The surface this nanobody covered on MazF, a bacterial endoribonuclease, ran from helices across strands to neighboring loops, mixing hydrophobic patches with acidic side chains. The structures and the effect of every mutation were computed, and none was measured.

The target's sequence: MIEVRRGDVVLVAFPFVSESQVQRKRRPALVVQSDRYNRRRAAVIIAAITSSRAHQELPSKVAVAKDSPEGLSAGLKLDSVVDCQTLATVPREEIVRRLGRFSPEFMRIVDRALEDALGLTPPT

The starting nanobody: QVQLQESGGGLVQAGGSLRLSCAASGSIISVYAMGWYRQAPGKEREFVAGISPFGSTDYADSVKGRFTISRDNAKNTVYLQMNSLKPEDTAVYYCAVGRLYSVDKARLKPSEYDYWGQGTQVTVSS

Predicted starting complex, target first:
Amino acid sequence: MIEVRRGDVVLVAFPFVSESQVQRKRRPALVVQSDRYNRRRAAVIIAAITSSRAHQELPSKVAVAKDSPEGLSAGLKLDSVVDCQTLATVPREEIVRRLGRFSPEFMRIVDRALEDALGLTPPT
Amino acid sequence: QVQLQESGGGLVQAGGSLRLSCAASGSIISVYAMGWYRQAPGKEREFVAGISPFGSTDYADSVKGRFTISRDNAKNTVYLQMNSLKPEDTAVYYCAVGRLYSVDKARLKPSEYDYWGQGTQVTVSS
């Protein structure tokens, strides 16, 4: 069972059905769950990490270039987007491995994106 | 809070080259669209070049083929290589950082840049 911390980038196995067969896809995801709760052997709250394919500009999305310091430290192989609107709670057992982690400075940027996605940013 | 500091301006003969640098502090600029603007005396600030987080670029028609924007994310720095300079390029050049949410755009509306540098003077003599 892999131990995780907030800011870890992890590979998560998701079941996927294609042509009457169950297939598993492994996708990067960002652990956004408080470390208070990460010490348990339960589910983990993650934000989806997707490829950089044409995304609309949204306050809830954070770009990560694969060859930036952030992309390298996270173990990302593609230009990616942290999509803070796509949150999921996954069983810890579905975490395949840790790919890397984002710095506290990058996580402060993610925090602003999470606040936007969750309606926690005051209107101005 | 992002702070931007331009450098590399100066006096150069027509046909010459300069390389402007824009060093950023206070945040990670690799997540933002970055731009260069310029302003000649008595004129409005105009777009020169922009670069997206993923490396897409855009240029004003007046500088296409002569200017190249680039970024070095490890150094948190954006560059403007200016070749074949003309007297019409004389202006104060400003670096700007776009709002957090610019994923794939190289050029934003002027109101969508949240922070601006103090500018560096470029003077091109005949």
């Amino acid at each position: 069972m892999i131990e995780v911390r907030r800011g870890d980038v992890v590979l998560v196995a998701f079941p996927f059905v294609s042509e009457s067969q169950v297939q598993r896809k492994r996708r990067p995801a960002l652990v956004v769950q408080s470390d208070r709760y990460n010490r348990r052997r339960a589910a983990v709250i993650i934000a989806a990490i997707t490829s950089s394919r044409a995304h609309q500009e949204l306050p809830s999305k954070v770009a990560v270039a694969k060859d930036s310091p952030e992309g390298l430290s996270a173990g990302l192989k593609l230009d990616s987007v942290v999509d803070c609107q796509t949150l999921a709670t996954v069983p810890r057992e579905e975490i395949v491995r840790r790919l890397g982690r984002f710095s506290p400075e990058f996580m402060r940027i993610v925090d602003r994106a999470l606040e936007d996605a969750l309606g926690l940013t005051p209107p101005t | 809070q992002v702070q931007l500091q331009e450098s590399g301006g100066g006096l150069v003969q027509a046909g010459g080259s300069l390389r402007l640098s824009c060093a950023a502090s206070g945040s990670i600029i690799s997540v933002y669209a970055m731009g260069w603007y310029r302003q000649a005396p008595g004129k409005e600030r105009e777009f020169v070049a922009g670069i997206s987080p993923f490396g897409s670029t855009d240029y004003a028609d007046s500088v296409k083929g002569r200017f190249t924007i680039s970024r070095d994310n490890a150094k948190n720095t954006v560059y403007l290589q200016m070749n074949s300079l003309k007297p019409e390029d004389t202006a104060v050049y400003y670096c700007a950082v776009g709002r957090l949410y610019s994923v794939d755009k190289a050029r934003l509306k002027p109101s969508e840049y949240d922070y601006w540098g103090q500018g560096t003077q470029v003077t091109v003599s005949s």

Numbering ran sequentially along each chain, with no antibody scheme. Every design was built on the best one so far, the incumbent, and compared with it.

## Design 1

We began in the binder's CDR2 with P53->A and F54->E. P53 had rested on the target's A63, and F54 on A63, A65, D79 and V81. Predicted affinity was severely compromised, and no reliable pose emerged. Putting a carboxylate near the target's D79 and its hydrophobic neighbors was a plausible cause, though the two mutations could not be separated.

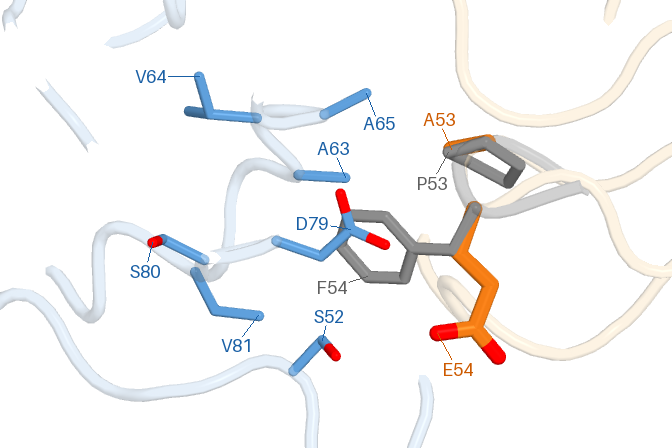
P53->A and F54->E, overlaid on the earlier pose near A63, D79 and V81, with old side chains gray, new ones orange and target residues blue. Throughout, dashed lines are the polar contacts of just the one model drawn; the text follows the consensus of the predictions, so the two can differ.

## Design 2

R99->L and L108->F changed CDR3 residues that had no steady hold on the target. Against the incumbent, predicted binding deteriorated sharply. The binder could not be placed with confidence, and the contacts offered no explanation.

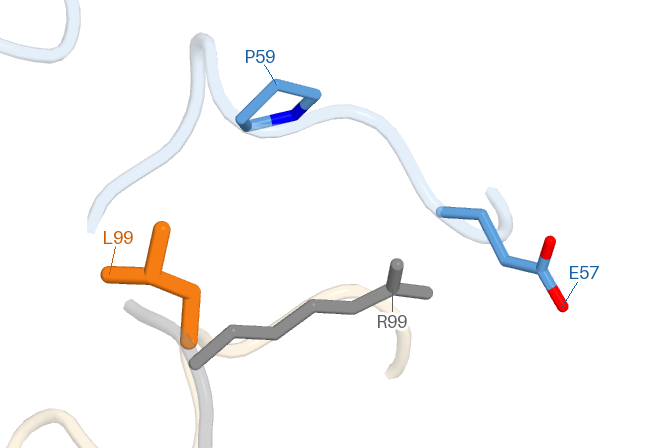
R99->L with the target's E57 and P59.

## Design 3

L108->P returned to one of those noncontacting positions. It weakened the modelled association. The proline made no steady contact either, but the binder's L100 left the target's I109, and Y101 left L58 and P59. Proline restricts the backbone, so it may have reshaped CDR3.

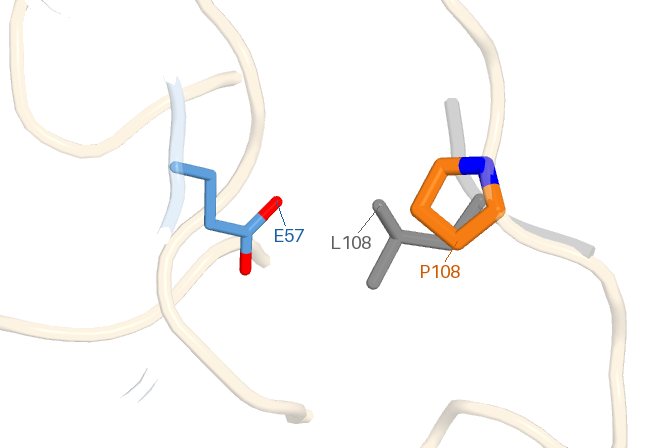
L108->P with the target's E57.

## Design 4

L100->I altered a CDR3 leucine that leaned on the target's helical I109. Predicted binding was worse than the incumbent's. Isoleucine kept no lasting contact, perhaps because branching next to the backbone changed the side chain's reach.

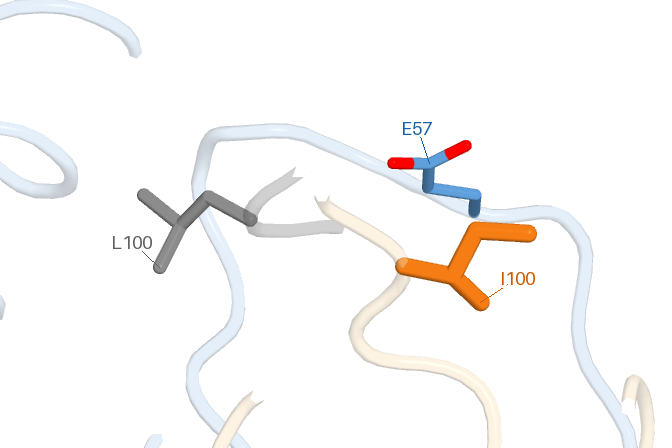
L100->I near the target's E57, with the old binder overlaid on the new pose.

## Design 5

V31->Q replaced a CDR1 valine nestled against the target's V62 and F106. Expected affinity fell steeply, with no dependable pose. A longer, polar side chain probably suited that hydrophobic patch poorly.

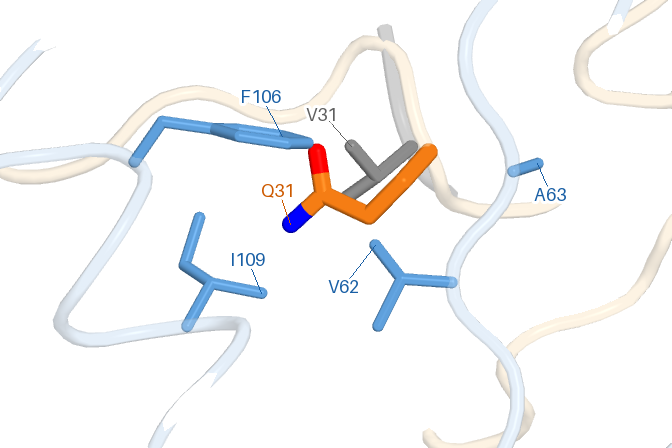
V31->Q with the target's V62, F106 and I109.

## Design 6

K105->R exchanged a CDR3 lysine that lay against the target's E57 and formed a salt bridge with it. Predicted binding improved, making this the incumbent. Arginine kept both interactions, and its broad guanidinium group may have paired better with the carboxylate.

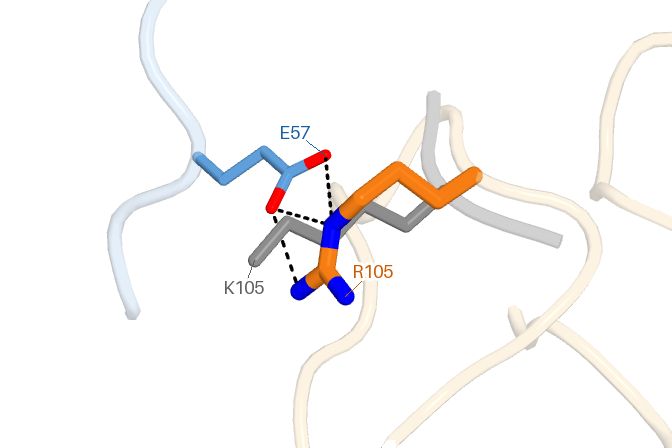
K105->R with the target's E57.

## Design 7

V31->N revisited the valine beside the target's V62 and F106. It greatly weakened the computed association. Yet asparagine touched V62, A63, F106 and I109, while the binder's Y101 reached R112 and S102 hydrogen-bonded to the K61 backbone. As with glutamine, burying an amide among hydrophobic groups probably cost more than any added contacts repaid.

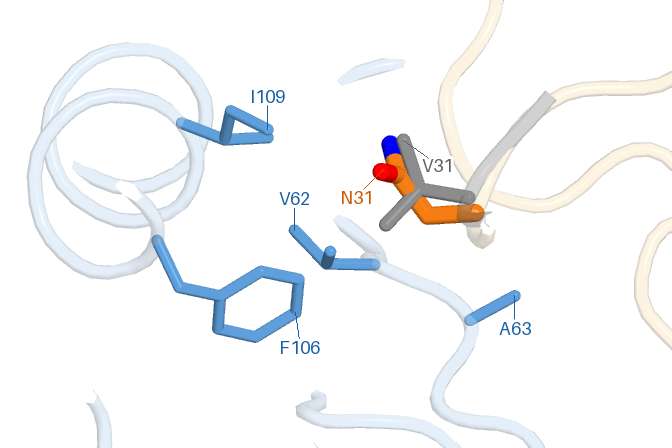
V31->N with the target's V62, A63, F106 and I109.

## Design 8

I28->L changed a CDR1 residue lying on the target's helical E70, E105 and F106. Predicted binding was on par with the incumbent's, and isoleucine stayed. Leucine kept those neighbors and also touched I109, suggesting that either aliphatic shape fitted.

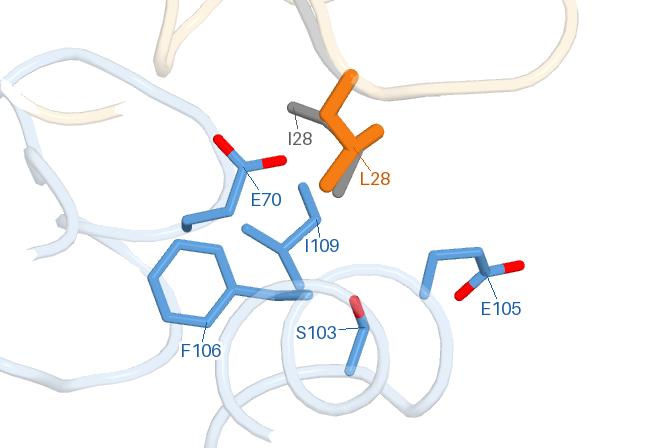
I28->L with the target's E70, E105, F106 and I109.

## Design 9

F54->M replaced the CDR2 ring, which now covered the target's S52, A63, A65 and D79. Predicted affinity was badly compromised, and the pose became uncertain. Methionine and the earlier glutamate both lacked a flat, rigid ring, which this surface seemed to need.

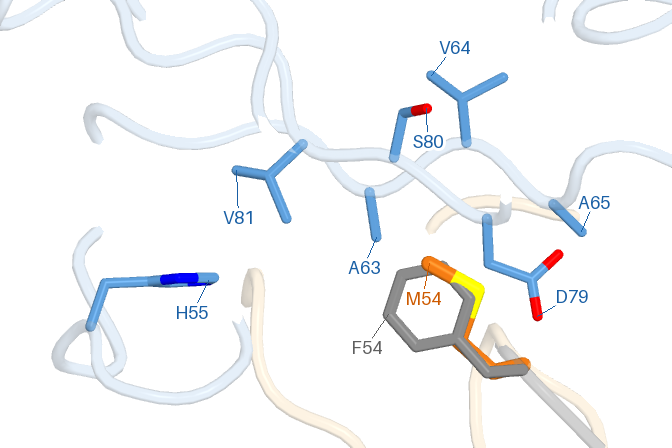
F54->M with the target's A63, A65, D79 and V81.

## Design 10

I28->K came with R105->Y. The isoleucine had touched the target's E70, E105 and F106, and the arginine had paired with E57. Modelled binding deteriorated greatly, leaving no trustworthy pose. Either a charge beside the target's F106 or the loss of the salt bridge could have been responsible.

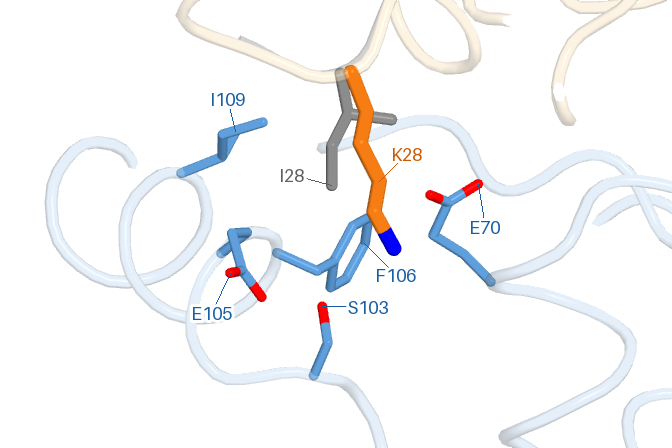
I28->K, overlaid on the earlier pose near the target's E70, E105 and F106.

## Design 11

S30->N changed the CDR1 serine that hydrogen-bonded to the target's E70. The predicted association became much weaker. Asparagine lost that bond and only grazed S68 and P69, and the binder's framework N73 came away from S68. The spacing apparently suited a short hydroxyl.

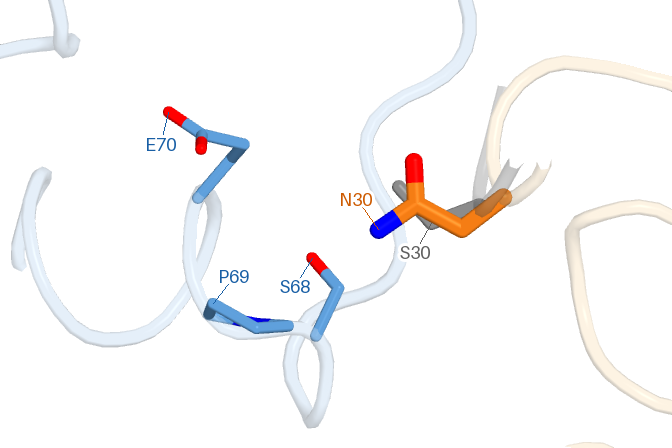
S30->N with the target's S68, P69 and E70.

## Design 12

L100->M and S102->Y arrived together in CDR3. In the incumbent, L100 sat on the target's P59, while S102 touched K61 and hydrogen-bonded to the L58 backbone. Predicted binding was better, and both were carried forward.

Methionine lay along the target's E57, L58 and P59. Tyrosine spread over E57, K61, V62, A63 and V81 and hydrogen-bonded to the A54 backbone. Elsewhere, the binder's D104 formed a salt bridge with R53, F54 reached V81, and Y101 traded P59 for R112. The ring may have filled space that serine left open, but this design alone could not divide the credit.

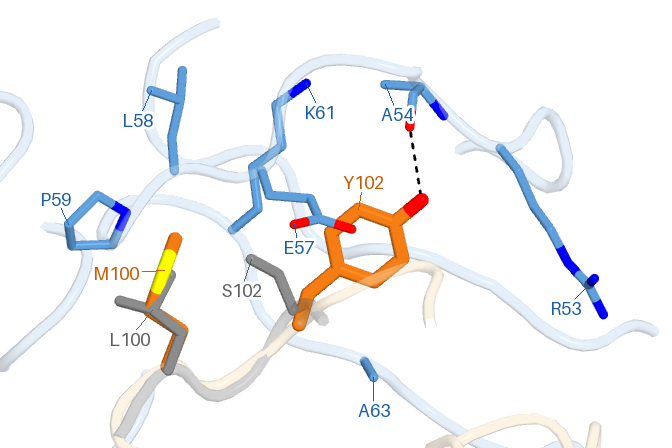
L100->M and S102->Y with the target's A54, E57, P59, K61 and A63.

## Design 13

V103->T changed a CDR3 valine resting on the target's E57. Expected affinity improved, giving a new incumbent. Threonine kept the contact and added a hydrogen bond to E57, likely the benefit of a hydroxyl on a similarly shaped side chain. The gain came even though the binder's acidic D104 and E112 now lay near E57, and its V31, F54 and M100 each gave up some packing.

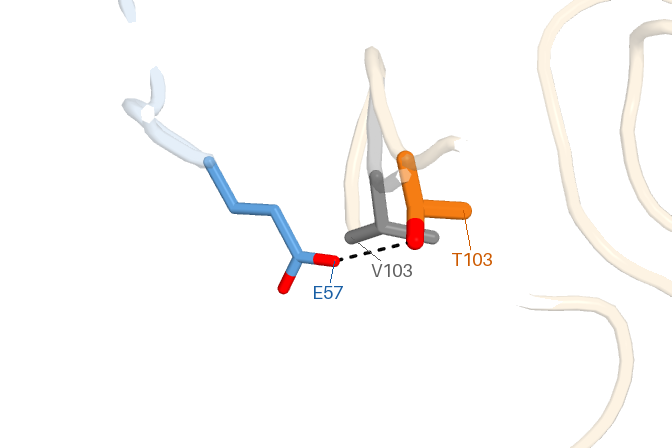
V103->T with the target's E57.

## Design 14

Y102->T replaced the tyrosine, which by now hydrogen-bonded to the target's S52 backbone and lay against H55, Q56, E57, K61, V62, A63 and V81. Predicted binding deteriorated markedly. Threonine touched only K61, and the binder's Y101 lost R112. This single change suggested that the large ring mattered in its own right.

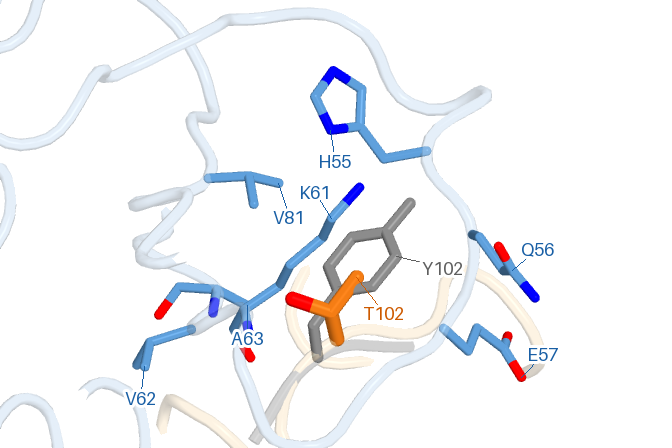
Y102->T with the target's H55, E57, K61 and V81.

## Design 15

P53->F and Y102->A changed the proline on the target's A63 and the tyrosine spanning its loop and strands. Together they greatly weakened the modelled association, and no convincing pose remained. Losing the tyrosine might have been enough, so the effect of phenylalanine stayed unresolved.

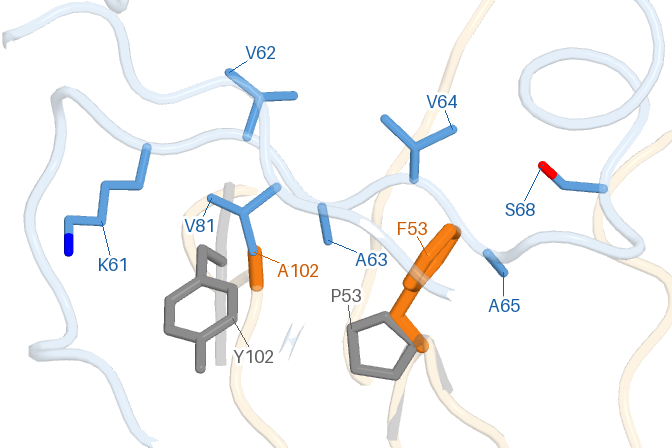
P53->F and Y102->A, overlaid on the earlier pose near the target's K61, A63 and V81.

## Design 16

Y102->D put an acid in place of that same broadly packed tyrosine. Predicted binding was far worse than the incumbent's. Aspartate hydrogen-bonded to the target's H55, made a backbone hydrogen bond with E57 and touched K61 and V81, but the binder's Y101 again lost R112. Polar bonds apparently could not replace the ring's coverage.

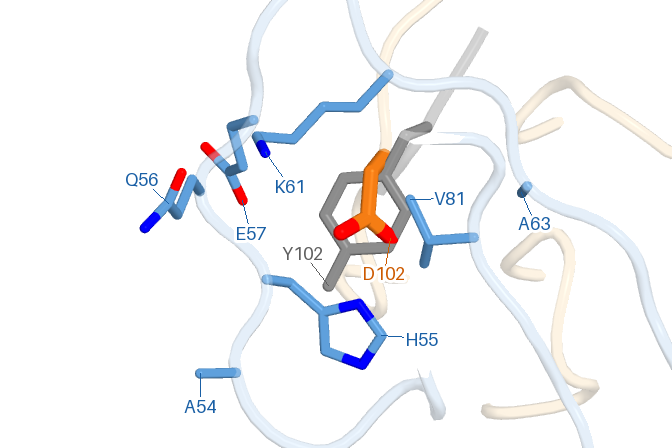
Y102->D with the target's H55, E57, K61 and V81.

## Design 17

I29->F changed a CDR1 residue with no steady target contact, and T103->Y replaced the threonine bonded to the target's E57. Computed affinity was heavily compromised, and the binder had no reliable placement. Either bulky ring might have disturbed its loop, and tyrosine probably could not reproduce threonine's hydrogen bond.

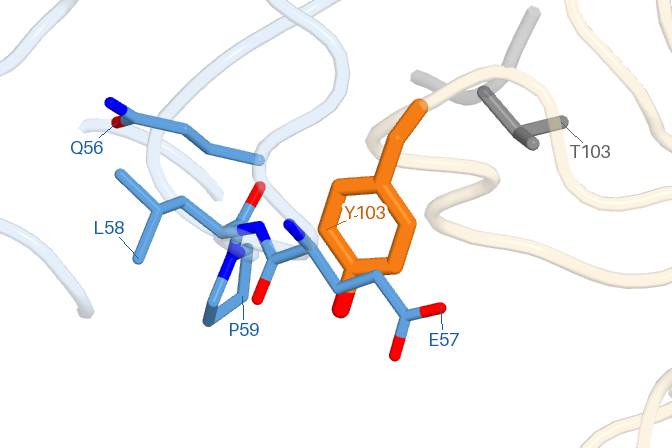
T103->Y with the target's Q56, E57, L58 and P59.

## Design 18

Y102->S and R105->N replaced the tyrosine reaching from the target's loop to V81 and the arginine paired with E57. Predicted binding deteriorated sharply. Serine hydrogen-bonded to the target's H55 and L58 but packed only against K61, while asparagine merely brushed E57. The binder's Y101 lost R112 once more. Losing the ring and losing the salt bridge may both have contributed.

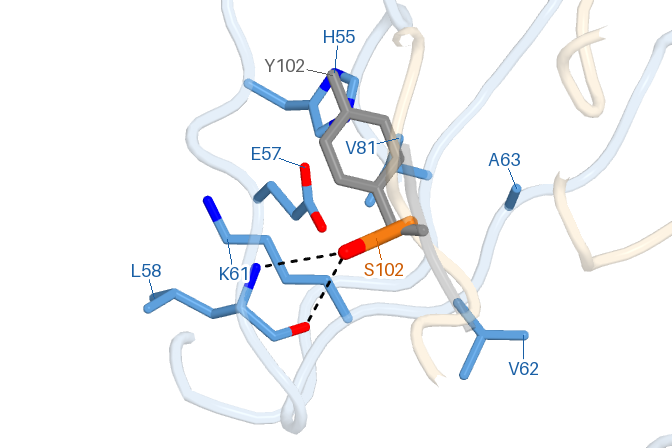
Y102->S with the target's H55, L58, K61 and V81.

## What the target favored

The best design overall was design 13, carrying L100->M, S102->Y, V103->T and K105->R. It had a confidently modelled interface and was predicted to bind far better than the starting nanobody.

Its sequence: QVQLQESGGGLVQAGGSLRLSCAASGSIISVYAMGWYRQAPGKEREFVAGISPFGSTDYADSVKGRFTISRDNAKNTVYLQMNSLKPEDTAVYYCAVGRMYYTDRARLKPSEYDYWGQGTQVTVSS

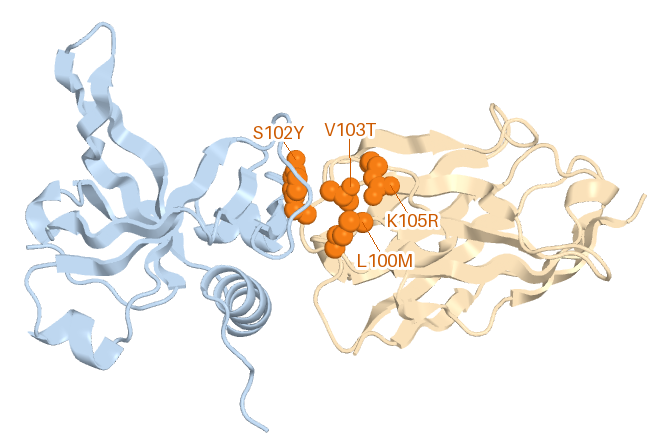
The final complex, with the target pale blue, the binder pale orange and side chains that differ from the start as orange spheres.

The predictions favored aromatic coverage of the target's strands and loops. The binder's F54 lay over A63 and A65, and Y102 stretched from the H55 loop to V81. Between the strands and the helix, the binder's Y101 touched V62, I109 and R112 and made a backbone hydrogen bond with A63, though it was never varied.

Near the target's F106, the predictions favored aliphatic side chains: isoleucine or leucine at binder position 28, and valine at 31. The target's glutamates were best met by well-matched polar partners, with the binder's S30 at E70, and T103 and R105 at E57. Methionine at 100 also lay against E57, but its own contribution was never isolated.

The predictions argued against amides at binder positions 30 and 31, giving up the ring at 54 or 102, isoleucine at 100 and proline at 108. Extra contacts alone did not ensure better predicted binding, and the favored side chains were those whose shape and polarity suited their patch of MazF.